# Variants of a minibinder against a MobA-like NTP transferase domain-containing protein

The target was a bacterial MobA-like NTP transferase domain-containing protein: MSDRAAVRSVIIPADEYERILHGRENRLPALAVMGARPCLKTDAVRAIESINRAERYFSKIVFVHSKATEQYASHFKAADLRLIRNARPDLPLITSLKLAVSALSGPDQFLVFCFLSKPCAPELFKKISGAASAAKKRGDIIITKTADKPSHPVALSRKYFKALLTTRKELGIPRIIRKFQKDIVYVES

The starting binder was: MDIKDVKFNPPKKLIDGKYVRAQIKGKTVYVLYPNGSKVKLSLDSEKGQRVAKVVRKLYKEQSA

Predicted complex (target, then binder):
């Protein structure tokens, strides 16, 4: 689309916009799709198909992408889709997670994340969203077990958002989870 | 619609984090945050319809 086809836009105060968004919304978690690194097209398509079948279990879908994967943005059918460009996909994956957390707002109590390169069954998304929505203390890390191994998707309470954003080390997500391992709750696939 | 077709052009005198820019294109409401993140809301959804109503009202007010 060229600049000559510019579409009219309006300005909405951010607090008014958030009020409009949250009118009839429930406490469903947000889903972050970690998609900045290149991946096989078949994996990306399958992952997005599964997410599209599970979109109703999330308040919004956040797609963290790069130049290599931005093409897949159009495959999402989510009614609330948020797109964030990661300009440094070469950096550790926690970088993309920080971007996803930075795009959340005050009503977002849990972030579920998964990988564009690793399709998950829609049933897993339903289970982890249900667990996050039912969490009374809002302090849990919820990890899916598949075949007795920790797997994705993973849910993180808002309790951990500041710690994630302020971590100066570019360590992998497993190190952050180990730091708070006493807060882990497992859901079985 | 490809999200890269959406242009972000904020007024310079608005303070960071206090506004979003929104527009309707086709059956989608696009919302742009000052930090560069972009939101697509389907007009087939209740959320998209609520935002679109406000955007249409503001089109009339700002274009009149």
């Amino acid at each position: 689309m060229s600049d000559r086809a510019a579409v009219r836009s309006v300005i909405i105060p951010a607090d008014e916009y958030e009020r409009i968004l949250h009118g009839r919304e429930n406490r469903l978690p947000a889903l972050a799709v970690m998609g900045a690194r290149p991946c096989l097209k078949t994996d990306a398509v399958r992952a997005i198909e599964s997410i599209n079948r599970a979109e109703r279990y999330f308040s919004k879908i956040v797609f963290v992408h790069s130049k290599a994967t931005e093409q897949y943005a159009s495959h999402f059918k989510a009614a609330d889709l948020r797109l964030i460009r990661n300009a440094r996909p070469d950096l550790p994956l926690i970088t993309s997670l920080k971007l996803a957390v930075s795009a959340l707002s005050g009503p977002d109590q849990f972030l579920v994340f998964c990988f564009l390169s690793k399709p998950c069954a829609p049933e897993l998304f339903k289970k982890i969203s249900g667990a996050a929505s039912a969490a009374k203390k809002r302090g849990d890390i919820i990890i899916t077990k598949t075949a007795d191994k920790p797997s994705h998707p993973v849910a993180l309470s808002r309790k951990y958002f500041k710690a994630l954003l302020t971590t100066r080390k570019e360590l992998g997500i497993p190190r952050i989870i180990r730091k708070f391992q006493k807060d882990i709750v497992y859901v079985e696939s | 619609m490809d999200i890269k077709d959406v242009k972000f052009n904020p007024p310079k005198k608005l303070i960071d984090g206090k506004y979003v820019r929104a527009q309707i294109k086709g059956k989608t409401v696009y919302v742009l945050y000052p930090n560069g993140s972009k939101v697509k809301l389907s007009l087939d959804s209740e959320k998209g319809q609520r935002v679109a109503k406000v955007v249409r009202k503001l089109y009339k007010e700002q274009s009149a």

All structures and binding effects described here were predicted by a model, and none was measured in an experiment.

Round 1. Modeling suggested that, upon Lys38→Leu, the binder gained a great deal of affinity. Both residues, in the binder's third strand, made the same backbone hydrogen bond with target Leu83, while binder Ser37 replaced Tyr33 as a hydrogen-bond partner of target Arg82. Leucine may have steadied the strand pairing, but the contacts did not explain so large a gain. This variant became the parent.

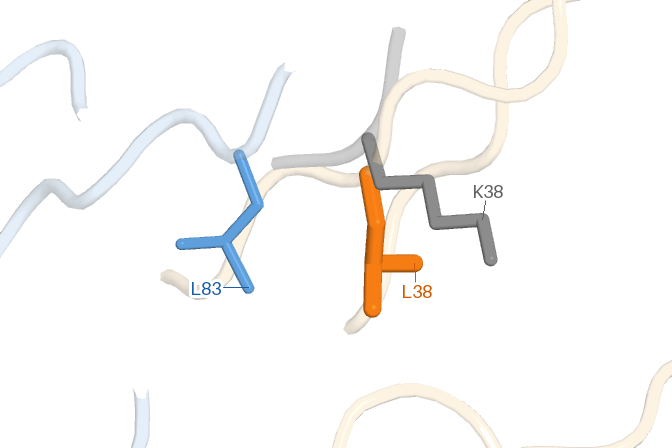
Lys38→Leu beside target Leu83, with the old side chain in gray, the new one in orange and the target in blue. Only one of the repeated predictions is pictured each time, with dashes for its possible hydrogen bonds; the discussion ignores those that don't recur across predictions.

Round 2. The binder bearing Leu38→Phe/Lys47→Arg/Tyr59→Phe was predicted to stick far worse than the parent and was dropped. In the parent's helix, Lys47 formed a salt bridge with target Asp80, and Tyr59 hydrogen-bonded to the backbone of target Arg8. The variant could not be placed reliably on the target, so the cause remained unclear.

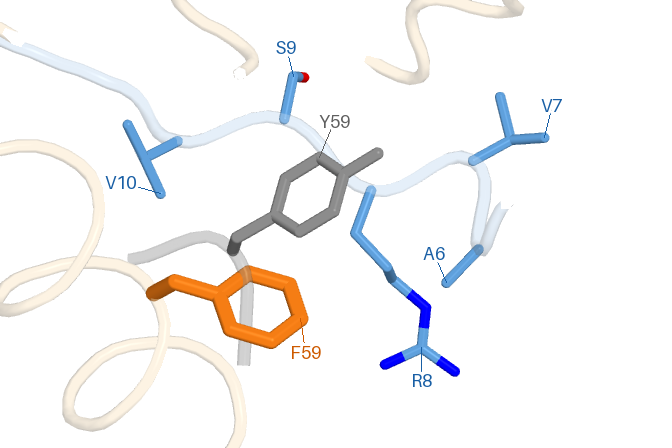
Tyr59→Phe with target residues Ala6 through Val10.

Round 3. According to the model, Val31→Leu likely diminished binding. This second-strand position rested against target Tyr17 in both versions, but binder Tyr33 and Ser37 lost contacts with target Arg82. The longer side chain may have displaced its neighbors, and valine stayed.

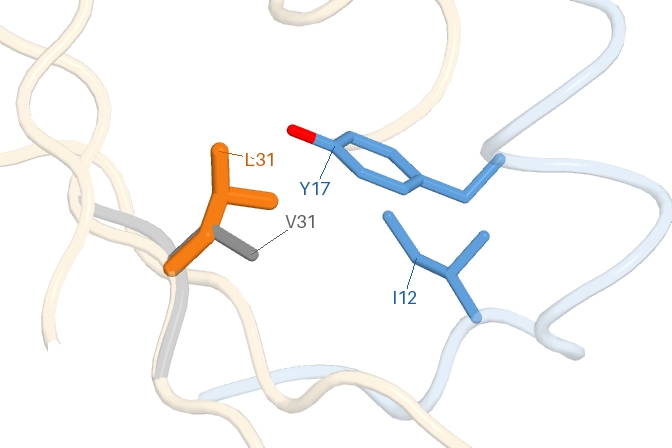
Val31→Leu with target Ile12 and Tyr17.

Round 4. Here Val39→Leu/Val55→Met kept predicted binding about steady. Binder position 39, in the third strand, still lay against target Arg82, and position 55, in the helix, still met target Val10. Both sites apparently had room for a larger nonpolar group, but the parent was retained.

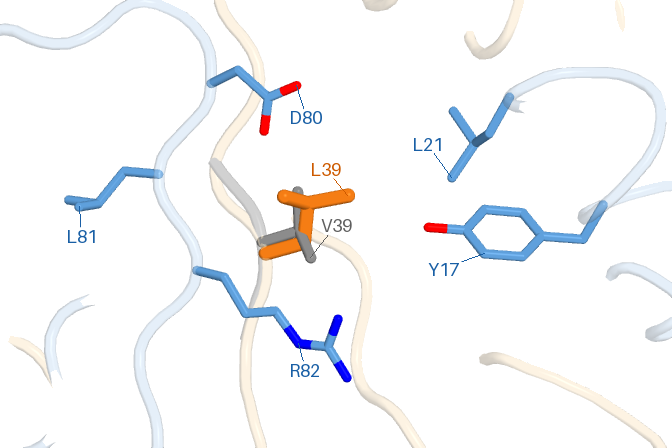
Val39→Leu with target Tyr17, Leu21, Asp80, Leu81 and Arg82.

Round 5. Modeling suggested that, upon Val20→Met/Tyr33→Glu, the binder lost affinity. In its first strand, Met20 kept the backbone bond to target Ile12 but packed against Ala14 in place of Ile12. In its second, Glu33 traded aromatic packing for a hydrogen bond to target Tyr17 and a salt bridge with Arg82. These polar contacts may not have repaid the lost packing, and neither mutation was kept.

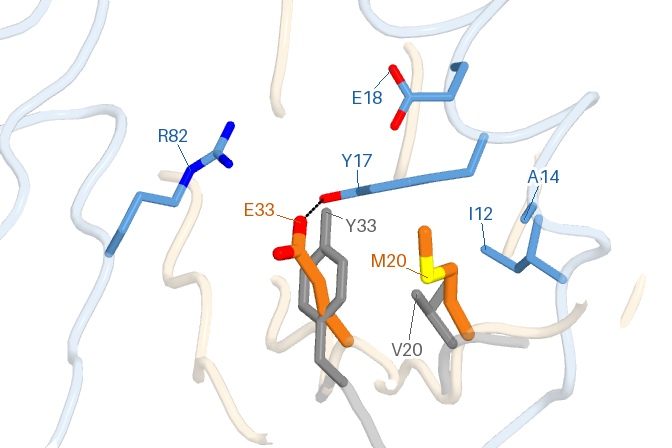
Val20→Met/Tyr33→Glu with target Ile12, Ala14, Tyr17, Glu18 and Arg82.

Round 6. The binder bearing Leu38→Lys/Ser42→Asp/Arg50→Ala was expected to stick about as well as the parent, which stayed in place. Its third strand kept the backbone bonds to target Leu83 and Ala79. In its helix, Ala50 touched target Arg24 but lacked arginine's bonds to the backbone of target Ile20 and Leu21. Since undoing round 1 should have been costly, the other mutations may have compensated.

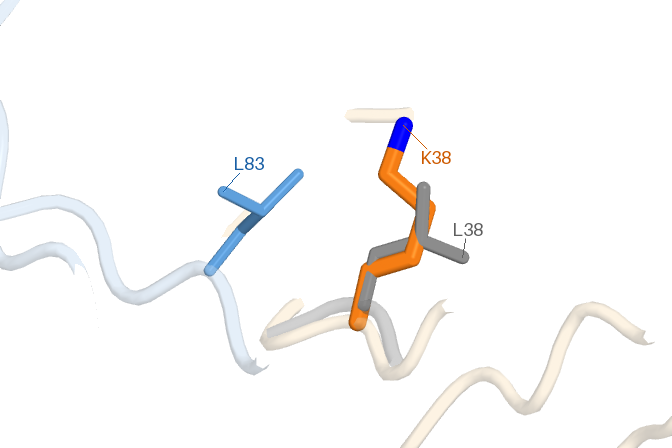
Leu38→Lys beside target Leu83.

Round 7. By the model's account, Ala22→Ile likely had little effect on binding. This first-strand residue kept its backbone bond to target Val10 and now reached Ile12, while binder Leu58 lost contact with that same isoleucine. One contact may simply have replaced another, and alanine remained.

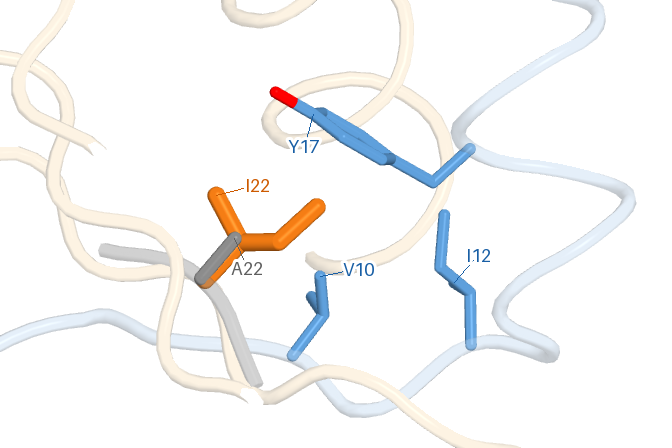
Ala22→Ile with target Val10, Ile12 and Tyr17.

Round 8. Here Ser37→Glu/Val51→Tyr lowered predicted binding sharply. In the binder's third strand, Glu37 formed a salt bridge with target Arg82, where serine had made a hydrogen bond. In its helix, Val51 had touched target Tyr17, whereas Tyr51 lay against target Ile20 and Leu21 and bonded to their backbone. The bulky ring may have disturbed the helix's fit, although glutamate could also have been responsible. Both were discarded.

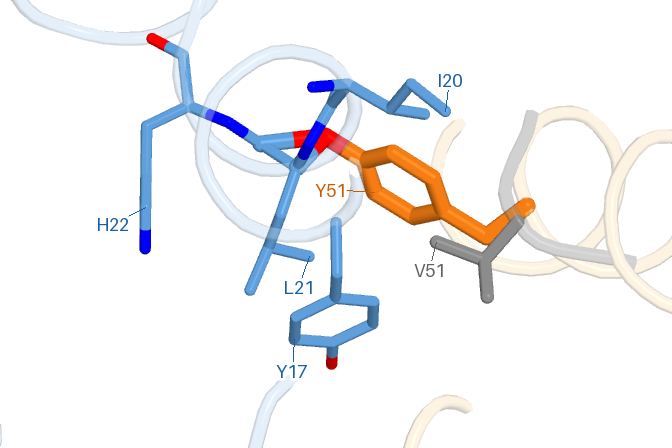
Val51→Tyr with target Tyr17, Ile20, Leu21 and His22.

Round 9. Modeling suggested that, upon Asn9→Pro/Ala22→Leu, the binder lost affinity. Its loop residue Asn9 had only grazed the target, whereas proline rested on target Ser9. Binder Leu22 added packing against target Val10, Ile12 and Tyr17, but binder Gln23, Tyr33 and Ser37 lost contacts. Crowding by leucine or a stiffer loop could have explained the decline, and the parent stood.

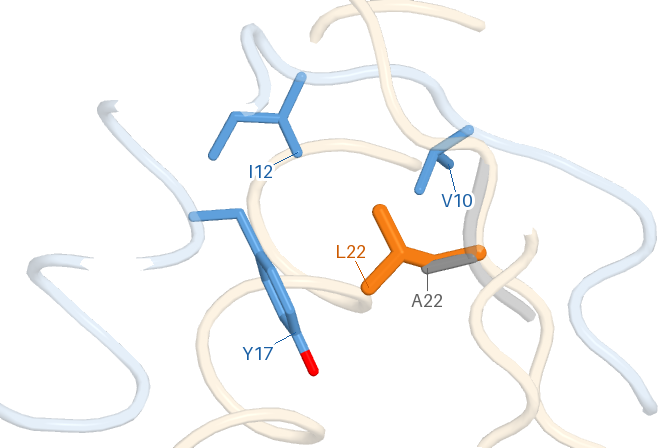
Ala22→Leu with target Val10, Ile12 and Tyr17.

Round 10. The binder bearing Leu32→Gln/Tyr59→Leu was predicted to hold the target about as well as the parent and was not adopted. Position 32, in its second strand, made no lasting target contact either way. Binder Leu59 still packed against target Arg8 and Val10 without tyrosine's hydrogen bond, suggesting that this bond was dispensable.

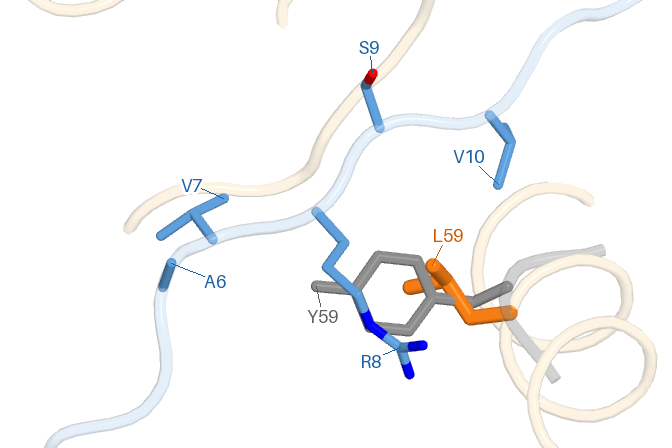
Tyr59→Leu with target residues Ala6 through Val10.

Round 11. According to the model, Val20→Leu/Ala22→Ile/Ile24→Val likely diminished binding greatly, and these first-strand mutations were rejected. Binder Leu20, like methionine earlier, shifted its packing from target Ile12 to Ala14. Binder Ile22 reached target Ile12 and Tyr17, and Val24 gained a backbone bond to target Arg8. Because Ile22 alone had been tolerated, enlarging positions 20 and 22 together may have overfilled this patch.

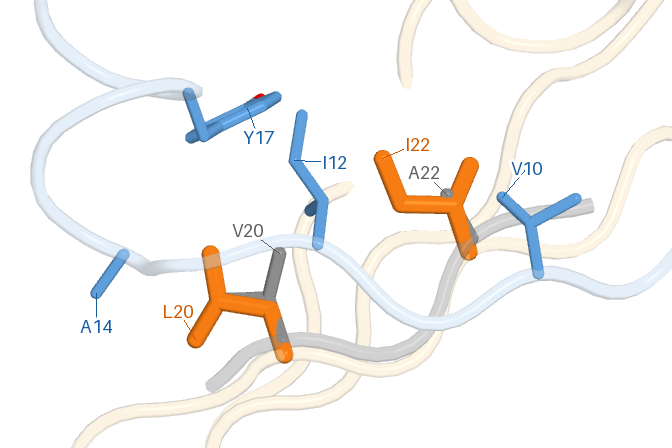
Val20→Leu/Ala22→Ile with target Val10, Ile12, Ala14 and Tyr17.

Round 12. Here Ser37→Ala/Lys40→Leu raised predicted binding, giving a new parent. Binder Ala37 gave up serine's contacts with target Arg82 but stayed against Ile84. Binder Leu40 kept the backbone bond to target Leu81, while its side chain met Leu83 instead of Leu81. Nonpolar groups on the third strand plausibly suited this hydrophobic stretch of the target.

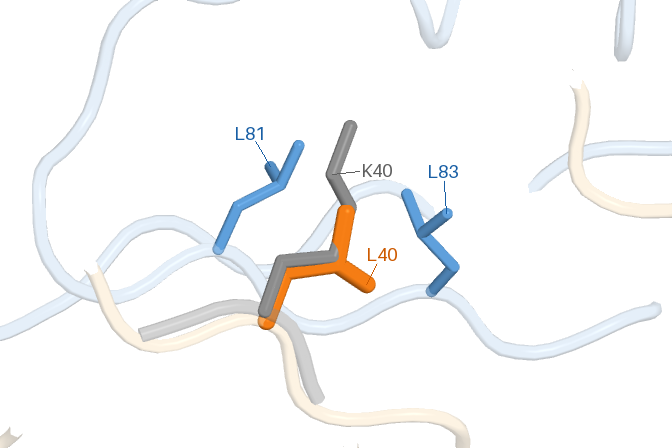
Lys40→Leu with target Leu81 and Leu83.

Round 13. Modeling suggested that, upon Ala37→Ser, the binder lost affinity. Serine only brushed target Ile84, where alanine had packed, and the hydrogen bonds from binder Tyr33 and Asn35 to target Arg82 and Ser102, respectively, disappeared. This single reversal indicated that alanine had contributed to the preceding gain, and it was kept.

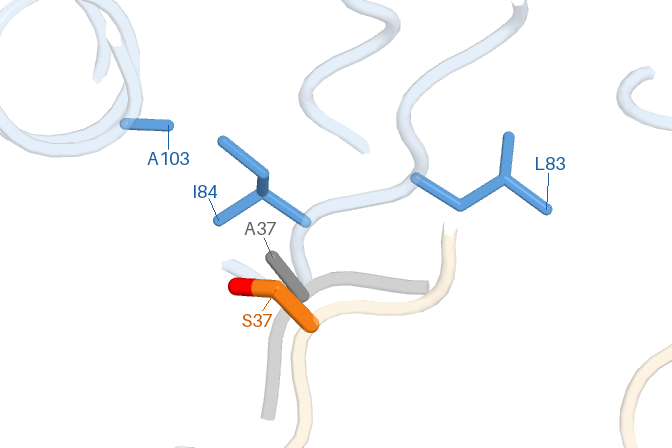
Ala37→Ser with target Leu83, Ile84 and Ala103.

Round 14. The binder bearing Met1→Arg/Ile15→Pro/Tyr33→Leu was predicted to stick better than the parent and replaced it. At its N-terminus, methionine had scarcely reached the target, whereas arginine hydrogen-bonded to the backbone of target Phe76 and Ala78 and lay against Leu81. Arginine's long, donor-rich side chain suits exposed loop carbonyls. Binder Pro15, in a loop, lost isoleucine's contact with target Ile11, and binder Leu33 still touched target Tyr17 but no longer bonded to Arg82. Arginine was a plausible contributor, though none of the three was tested alone.

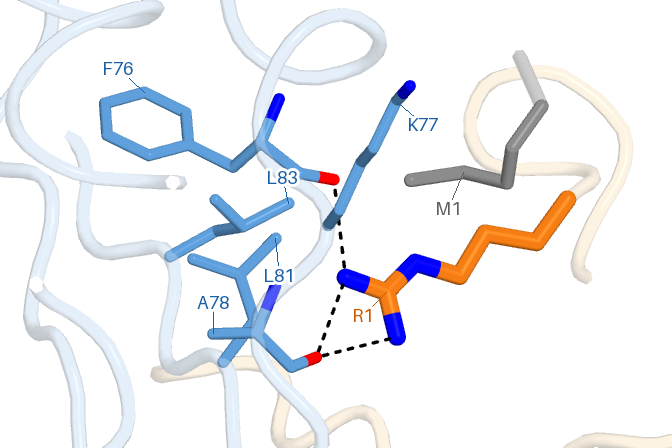
Met1→Arg with target Phe76, Lys77, Ala78, Leu81 and Leu83.

Round 15. By the model's account, Asn9→Asp/Lys25→Leu likely left binding about the same. Binder Asp9 exchanged a backbone hydrogen bond to target Ser9 for a salt bridge with Arg8, and first-strand position 25 remained peripheral. Water may have screened the new charge pair, and neither mutation was carried forward.

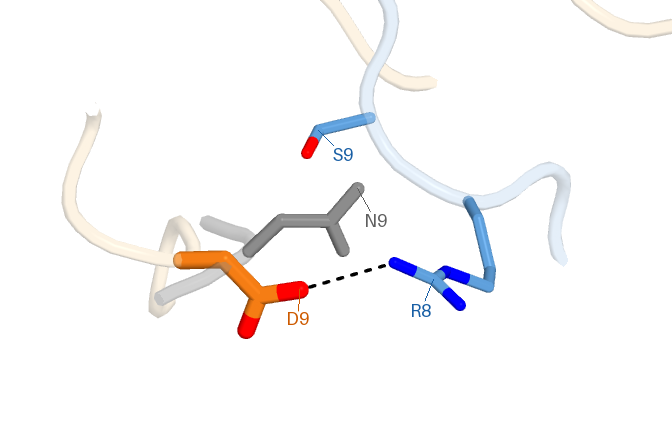
Asn9→Asp with target Arg8 and Ser9.

The best design came from round 14, carried Met1→Arg/Ile15→Pro/Tyr33→Leu/Ser37→Ala/Lys38→Leu/Lys40→Leu, and was predicted to bind far better than the start: RDIKDVKFNPPKKLPDGKYVRAQIKGKTVYVLLPNGALVLLSLDSEKGQRVAKVVRKLYKEQSA

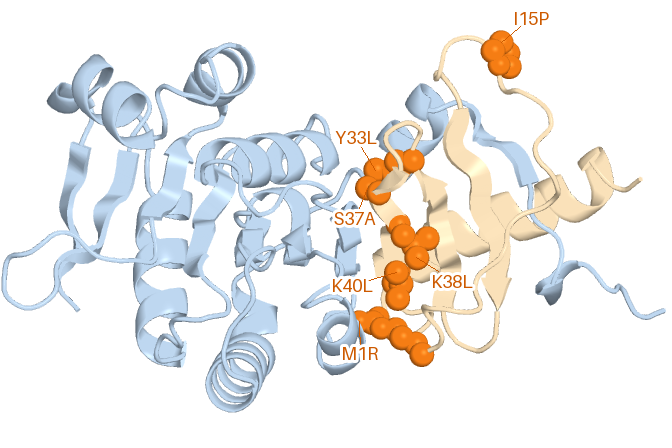
The final complex, with the target in pale blue, the binder in pale orange and side chains that differ from the start as orange spheres.

The predictions favored a binder that paired backbones with two target strands, using positions 20 and 22 against target Ile12 and Val10, and positions 38, 40 and 42 along target Leu83, Leu81 and Ala79. On the binder's third strand they favored nonpolar residues: Ala37, Leu38 and, less certainly, Leu40. Around the hydrophobic patch of target Val10, Ile12, Tyr17 and Ile20, they favored compact side chains, with valine at binder positions 20, 31 and 51 and alanine or isoleucine at 22. Arginine at position 1 and leucine at 33 were favored as part of a group with Pro15.

The predictions argued against extra bulk at binder position 31 and, from combined mutations only, at 20 and 51, whereas 39 and 55 tolerated it. They gave no support to adding acidic residues opposite target Arg8 or Arg82, since no variant with those salt bridges improved on its parent.